Antibody variants against a response regulator receiver protein

The target is a response regulator receiver protein from Sphingomonadales: MLFGPRPSCIKRLLVIEDDPLTAFDNEHTLKHAGYDVVATVDSGEAAVRFIAAEQIDALVLDLGLAGDMTGRDVARLARDRGIAVLLVTGRCPEDASDIAMACLDKPHSPSALVAALKALETMICKNRAPRKVAGLTTWWRPAAA

The starting Fv, with VH and VL each numbered sequentially: VH: QVQLQESGPGLVKPSETLSLTCTVSGFPVLDHSSHWVRQAPGKGLEWLGVIFLEGVTFYNTPFTSRLTISVDTSKNQFSLKLSSVTAADTAVYYCARRYDSALDHWGQGTLVTVSS VL: EIVLTQSPDFQSVTPKEKVTITCRASQSVRDKLHWYQQKPDQSPKLLIKHASTLQSGIPSRFSGSGSGTDFTLTINSLEAEDAATYYCQQGDDMPYTFGQGTKLEIK

The two are predicted to dock like this:
Amino acid sequence: MLFGPRPSCIKRLLVIEDDPLTAFDNEHTLKHAGYDVVATVDSGEAAVRFIAAEQIDALVLDLGLAGDMTGRDVARLARDRGIAVLLVTGRCPEDASDIAMACLDKPHSPSALVAALKALETMICKNRAPRKVAGLTTWWRPAAA
Amino acid sequence: QVQLQESGPGLVKPSETLSLTCTVSGFPVLDHSSHWVRQAPGKGLEWLGVIFLEGVTFYNTPFTSRLTISVDTSKNQFSLKLSSVTAADTAVYYCARRYDSALDHWGQGTLVTVSS
Amino acid sequence: EIVLTQSPDFQSVTPKEKVTITCRASQSVRDKLHWYQQKPDQSPKLLIKHASTLQSGIPSRFSGSGSGTDFTLTINSLEAEDAATYYCQQGDDMPYTFGQGTKLEIK
Repeated sequence: MLFGPRPSCIKRLLVIEDDPLTAFDNEHTLKHAGYDVVATVDSGEAAVRFIAAEQIDALVLDLGLAGDMTGRDVARLARDRGIAVLLVTGRCPEDASDIAMACLDKPHSPSALVAALKALETMICKNRAPRKVAGLTTWWRPAAA
Repeated sequence: QVQLQESGPGLVKPSETLSLTCTVSGFPVLDHSSHWVRQAPGKGLEWLGVIFLEGVTFYNTPFTSRLTISVDTSKNQFSLKLSSVTAADTAVYYCARRYDSALDHWGQGTLVTVSS
Repeated sequence: EIVLTQSPDFQSVTPKEKVTITCRASQSVRDKLHWYQQKPDQSPKLLIKHASTLQSGIPSRFSGSGSGTDFTLTINSLEAEDAATYYCQQGDDMPYTFGQGTKLEIK
């Protein structure tokens, strides 16, 4: 592990989603739940600019980005910088543990999105197995001592 | 018209640093990610790495300790430095632009020979 | 890293015949699979992006198909100028990787 233990809690988020209705819904849900949504962007290129310029705790990321940067490219760069990745996409891959901690199937409820971030907090901040959440796939492994 | 052009010394001594520059015209260098690819004589293509923005880079695993990619926006150029070279680094070096996940424009390539 | 395996490595082909080159990825690359043509002493040239989208200026005898892990480049009626090495490349996940190449020669 390049980064060691993560800081305690997840607060500052970057939302990456090129569908405007989904992007609006996700931003609204997360702000209502008390997260600091630093930005909501519609491209991988914009995401990389925010990752470079801002402190970000986690991404809420759709893999299906158009343009020069793919969703997997963004996820890998974020991982390499110690930023947690939650994928939120129409069909979660069976295994994306190389680039993300969890994936939430779309469509999802607002409460499922918040629960997915709580699951990330449990895995990263508490080093514990997360509770089951409908539509959420997790790739949790205990952090090495 | 979109063009990329590699430049730099064609001969480098073992253990020294290979240094190349790609001059970009037809678009601002930061509008797309900038890539380096090489091809050893008679061999296939090997992706070396990329720079996004003025400091965001990713290097292919074998090169992470030796490769530096940088950009100079005032000259519309990006550059490659590969340290501690050996004969295995002899190759044609290409710069390329990525658009929509594909490398759509390539430079003409420059042969760099590593020899005493 | 995603390994791309091309088949065949080499093929000698009569003009006007159909040529098929395959590329198999070690894991899904979705549709982010691209085909390049490289003639001797030239840089690679993008032929097809996203598995099947023919690039401007490329003859219609070239086509591509596939998704996920299995991809095919087809040349429907081979011309003499198509003698070259062909590479597949995945752009879905860094590090980006190329297939080993397929060299086509004209009989």

Every structure and binding outcome here comes from a predictive model, not from measurement.

The first variant combines VH F58Y in CDR-H2 with VL R30K in CDR-L1. The phenylalanine rests against target R76 and L77, while the arginine only grazes target L63, G64 and T70. Predicted affinity holds about level, and the starting design remains the incumbent. The tyrosine keeps the ring's contacts and reaches target D80, while the lysine sits near the like charge of target R72. Both substitutions may be neutral, or their effects may cancel.

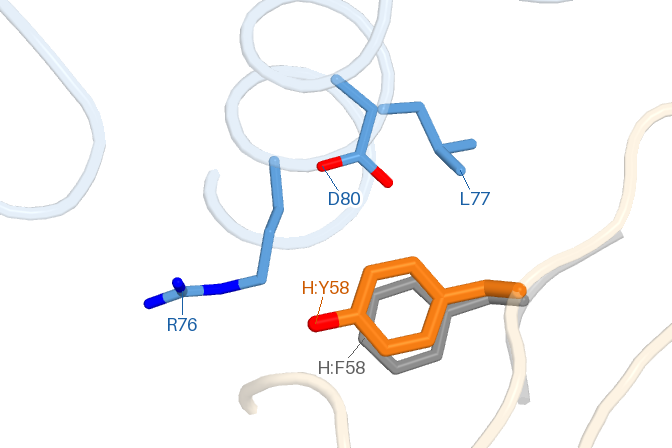
VH F58Y beside target R76, L77 and D80, with the old side chain gray, the new one orange and target residues blue. Here and below, any dashes link polar atoms that lie close in one sampled model; the description keeps to bonds found in a majority of the models.

Next, VH S33T in CDR-H1 accompanies VL Y96Q in CDR-L3. The serine hydrogen-bonds to target D68, and the tyrosine both lies against and hydrogen-bonds to target D73. Predicted affinity falls sharply, and no reliable complex emerges. Each substitution alters the partner of a target carboxylate, so either could be responsible.

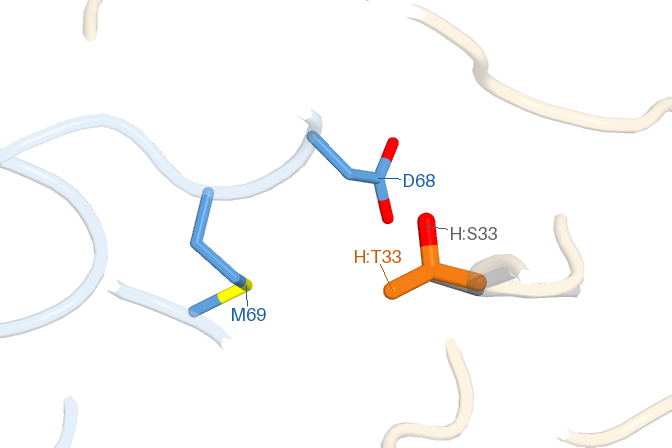
VH S33T, overlaid on the earlier design's pose, with target D68 and M69.

VH S33I alone replaces the same serine, the partner of target D68. Again the fall in predicted affinity is large, and the binding geometry is uncertain. Isoleucine has no hydroxyl and, like threonine, branches close to the backbone, which suggests that this position needs a small polar residue.

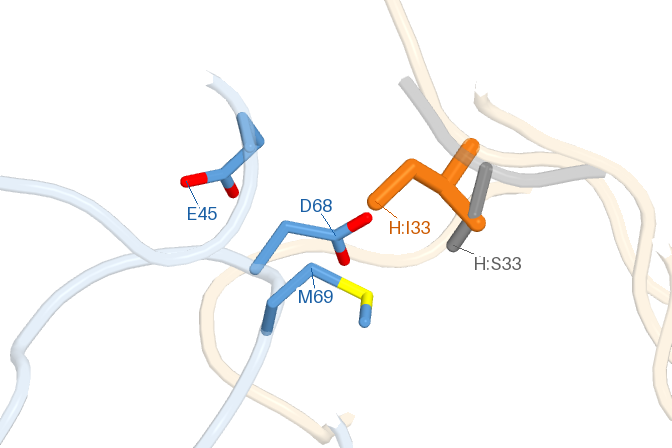
VH S33I, placed on the earlier design's pose, near target E45, D68 and M69.

VH L30N in CDR-H1 comes with VH D100P in CDR-H3. The leucine has no consistent target contact, and the aspartate only brushes target G67 and D68. Predicted affinity falls steeply, with no dependable placement of the antibody. Such sparse contacts do not explain the loss, though proline could distort CDR-H3 by restricting its backbone.

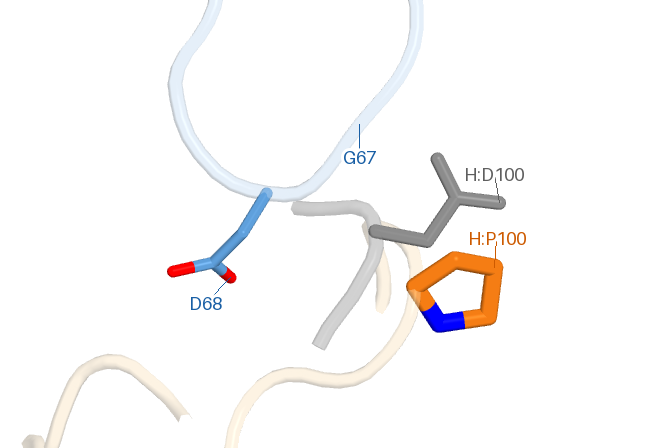
VH D100P next to target G67 and D68.

VH F52W enlarges a CDR-H2 ring that lies against target M69 and L77. Predicted affinity rises, and this variant becomes the incumbent. The tryptophan contacts target M69, and nearby VH E54 gains a salt bridge to target R49. The broader ring may suit the flexible, nonpolar methionine and settle the loop more favorably.

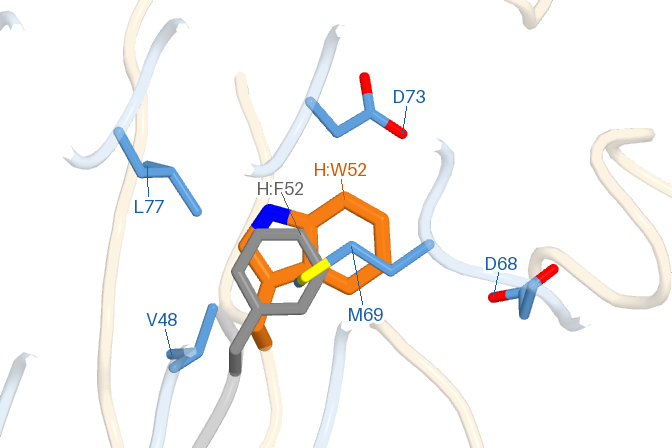
VH F52W among target V48, D68, M69, D73 and L77.

VL G91Y and VL D92E change neighbors in CDR-L3. The glycine lightly touches target T70, and the aspartate hydrogen-bonds to that threonine through its backbone. The pair brings a large fall in predicted affinity and leaves the complex poorly defined. An aromatic ring may not fit where there was only glycine, although neither substitution is tested alone.

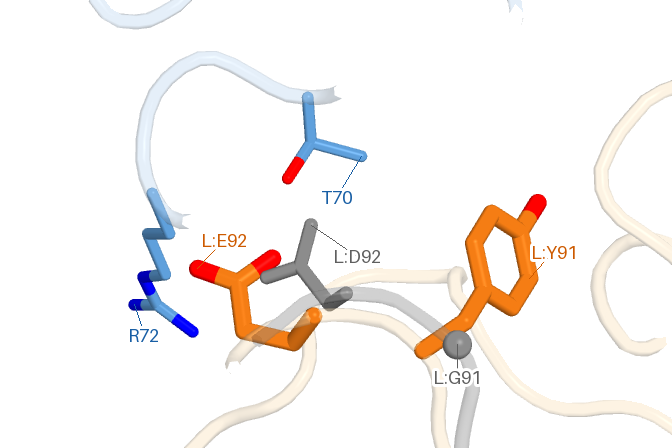
VL G91Y and D92E, overlaid on the earlier design's pose, with target T70 and R72.

VL D93H replaces a CDR-L3 aspartate that leans on target R72 and forms a salt bridge with target R76, but also lies near the acidic target residues D73 and D98. Predicted affinity falls sharply. No trustworthy structure results, but a mostly neutral histidine would give up the salt bridge, and attraction to the arginines probably outweighs repulsion from the acids.

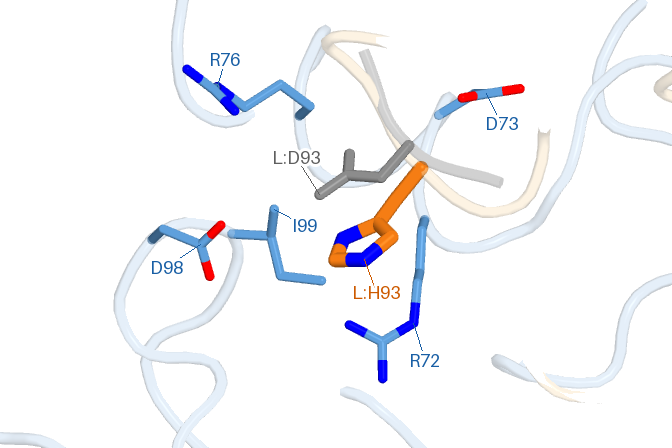
VL D93H with target R72, D73, R76, D98 and I99.

VH Y99K in CDR-H3 is paired with VL P95S in CDR-L3. The tyrosine just reaches target D68, and the proline makes no lasting contact. Here predicted affinity falls far below the incumbent's, and the antibody cannot be placed with confidence. Direct contacts offer little explanation, but the proline may brace CDR-L3 so that its neighbors face the target.

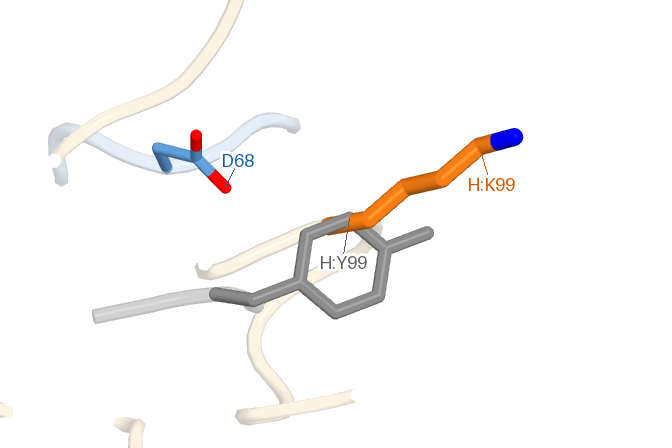
VH Y99K beside target D68.

VH Y99K then appears with VH S101N, also in CDR-H3. The tyrosine skims target D68, to which the serine's backbone hydrogen-bonds. Predicted affinity rises, and both substitutions pass into the incumbent. The lysine only grazes target D68, and the asparagine target D68 and T70, while VH L53 gains contact with target R49. Positive charge near an acid may help, but the credit cannot be divided. Since the lysine is acceptable here, VL P95S is the likelier cause of the preceding loss.

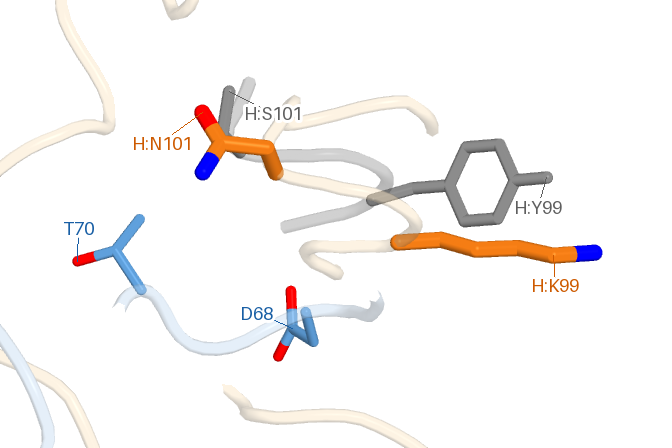
VH Y99K and S101N near target D68 and T70.

Another variant joins VH R98N in CDR-H3 to VL D92N. The arginine forms salt bridges with target D68 and D73, and also presses against the former and hydrogen-bonds to its backbone. The VL aspartate's backbone bonds to target T70. A steep fall in predicted affinity follows. VL N92 keeps that bond, but VH N98 scarcely reaches target D68. VH H32 gains a hydrogen bond to target D68, while VL M94 loses its backbone bond to target R76. Removing a long, positive side chain from between the acids is the probable cause.

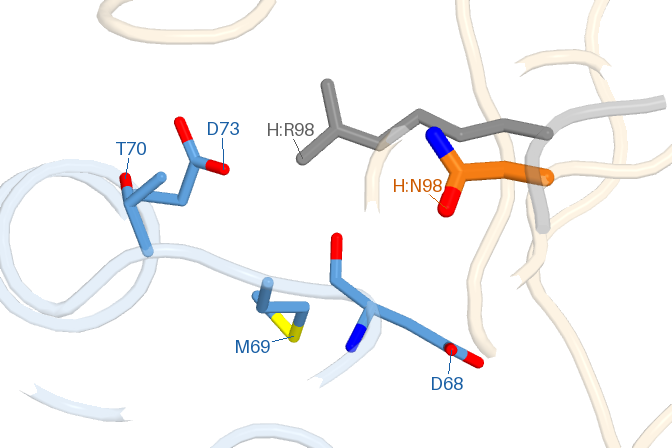
VH R98N with target D68, M69, T70 and D73.

VL Y96Q, now alone, replaces the tyrosine that touches and hydrogen-bonds to target D73. Predicted affinity falls heavily. The glutamine finds no stable partner, and the interface shifts: VH W52, L53 and E54 gain contacts, but VH F58 leaves target L77 and VL M94 leaves target D73. Glutamine can donate hydrogen bonds, yet it apparently lacks the reach and rigidity of tyrosine.

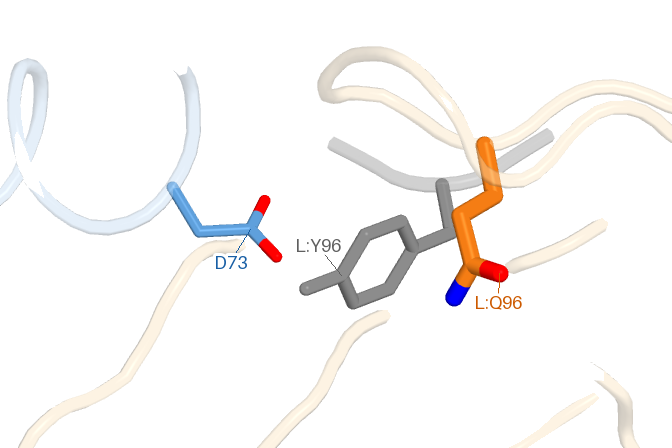
VL Y96Q beside target D73.

VH N101E is combined with VL D93S. The asparagine brushes target D68 and T70, while the aspartate touches target R72 and pairs with the charge of target R76. Predicted affinity falls by a wide margin. The serine still meets target R72 but forms no salt bridge, the glutamate lies against target D68 and T70, and VH L53 loses target E45. Both the missing ion pair and the meeting of like charges could contribute.

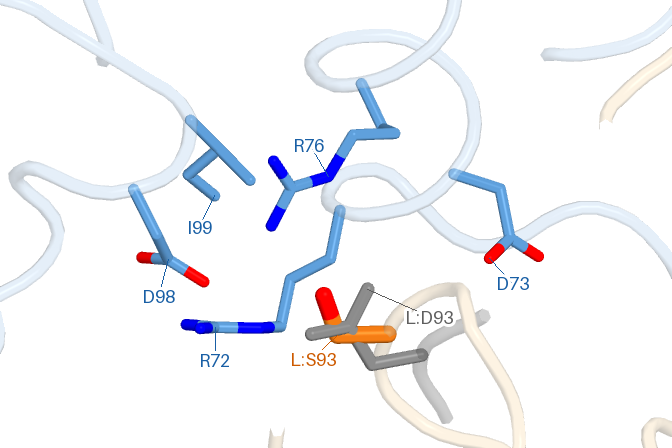
VL D93S among target R72, D73, R76, D98 and I99.

VH W52Y and VH F58I alter the CDR-H2 aromatics. In this incumbent the tryptophan contacts target M69 and L77, and the phenylalanine target R76 and L77. The result is a large fall in predicted affinity. The tyrosine retains only target M69 and the isoleucine only target L77. VH R98 also loses its salt bridge to target D68, and VH L53 its contact with target E45. Smaller side chains may cover this patch less well and loosen the adjoining polar contacts.

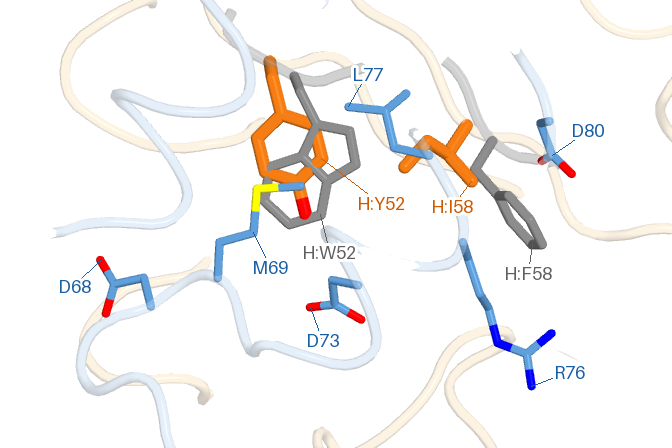
VH W52Y and F58I with target D68, M69, D73, R76, L77 and D80.

VH N101T comes with VL D92E. The asparagine sits at the edge of target D68 and T70, and the aspartate bonds to target T70 through its backbone. Predicted affinity rises, making this the incumbent. The threonine stays marginal, while the glutamate keeps the backbone bond and extends to target R72. VH L53 gains target V48, although VH R98 loses its salt bridge to target D68 and VH D100 approaches that like charge. Glutamate's extra reach is a plausible, unisolated benefit, and its acceptance points to VL G91Y as the trouble in the earlier pairing.

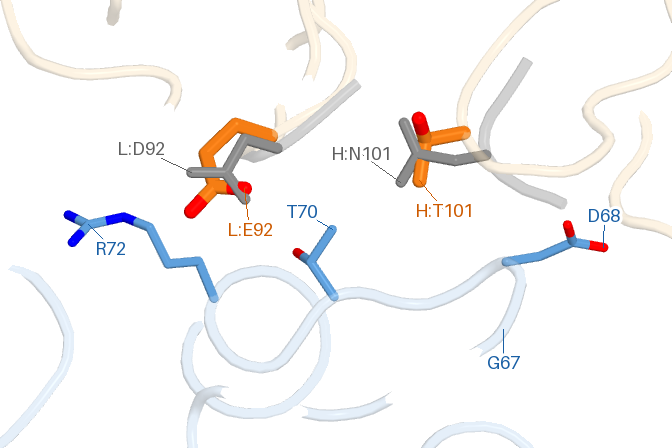
VL D92E and VH N101T near target G67, D68, T70 and R72.

VH E54Y changes a CDR-H2 glutamate that rests on target R49 and A52. Predicted affinity falls sharply, and no convincing bound arrangement is found. An acid probably complements the arginine better than a bulky, neutral ring does.

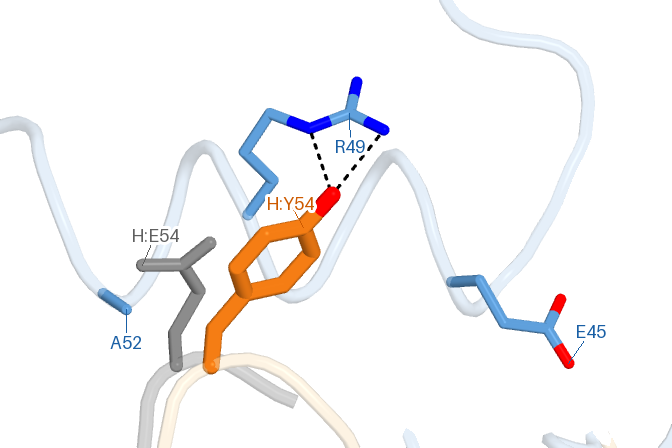
VH E54Y beside target E45, R49 and A52.

VH K99V accompanies VL E92I. The lysine grazes target D68, and the glutamate meets target R72 while its backbone bonds to target T70. Predicted affinity falls a long way, leaving the new contacts uncertain. Both substitutions put branched, nonpolar residues beside charged target groups, which may cost electrostatic attraction or strain the loops.

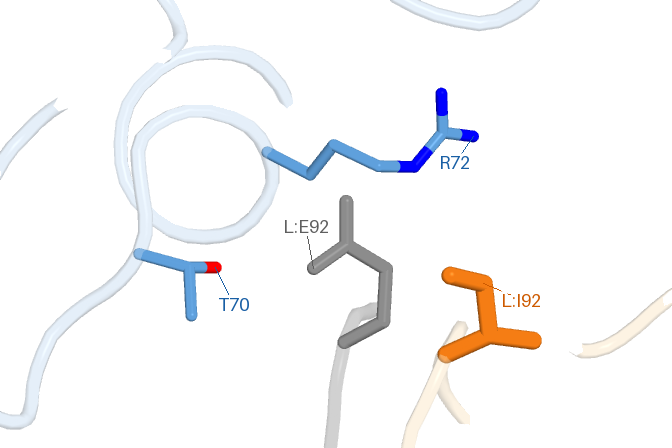
VL E92I with target T70 and R72.

VH W52F is paired with VL D93S. The tryptophan lies on target M69, and the aspartate now forms salt bridges with target R72 and R76. Predicted affinity falls, though less steeply than in the other variant carrying this serine. The phenylalanine touches target M69 and L77, and the serine touches target R72 without ion pairing. VH T101 and VL M94 gain backbone hydrogen bonds, but VH L53 and E54 lose packing. Earlier results at both positions suggest that each substitution may contribute.

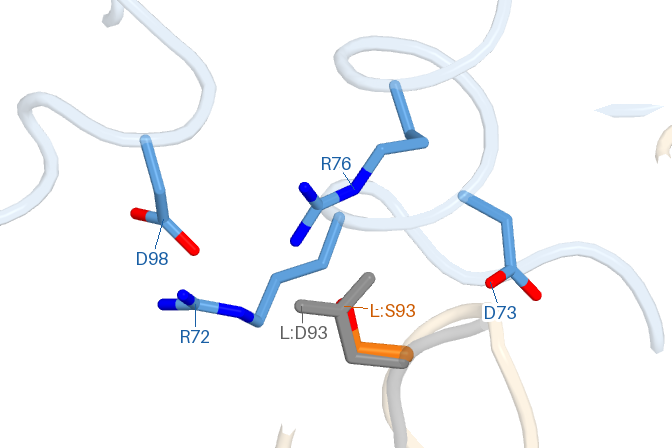
VL D93S near target R72, D73, R76 and D98.

The best design overall carries VH F52W, Y99K and S101T with VL D92E, and its predicted affinity is far above that of the start: VH: QVQLQESGPGLVKPSETLSLTCTVSGFPVLDHSSHWVRQAPGKGLEWLGVIWLEGVTFYNTPFTSRLTISVDTSKNQFSLKLSSVTAADTAVYYCARRKDTALDHWGQGTLVTVSS VL: EIVLTQSPDFQSVTPKEKVTITCRASQSVRDKLHWYQQKPDQSPKLLIKHASTLQSGIPSRFSGSGSGTDFTLTINSLEAEDAATYYCQQGEDMPYTFGQGTKLEIK

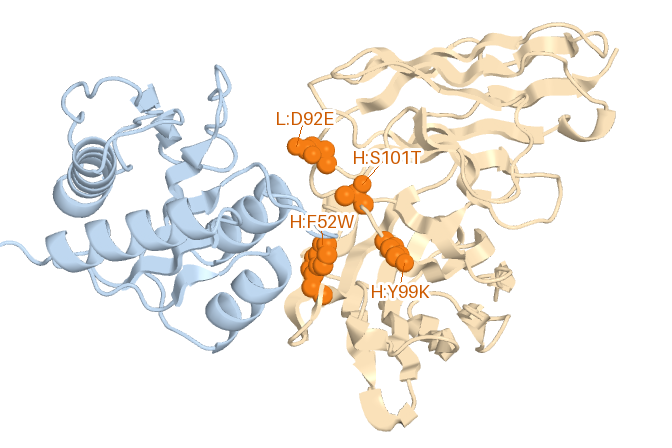
The whole final complex, with the target pale blue, the binder pale orange and side chains that differ from the start as orange spheres.

The predictions favor a binder that matches adjoining nonpolar, acidic and basic patches. Target V48, M69 and L77 take nonpolar side chains from VH W52, L53, V56 and F58 and from VL M94, with tryptophan preferred over phenylalanine at VH 52. At the edge of this patch, target R49 appears to favor the acidic VH E54.

Target D68 and D73 call for well-placed hydrogen-bond donors and positive charge, supplied chiefly by VH R98, VH H32 and VL Y96, with VH 33 best left as serine. Target R72 and R76 favor acids in CDR-L3, especially VL D93, while VL E92 adds reach and holds target T70 through its backbone.

The predictions argue against bulk at VH 33, tyrosine at VH 54, loss of charge at VL 93 and glutamine at VL 96. With less certainty, because the substitutions come in pairs, they also discourage shortening VH R98, shrinking both CDR-H2 aromatics, making VH 99 and VL 92 nonpolar, and disturbing loop shape by adding proline at VH 100 or replacing VL G91 or P95.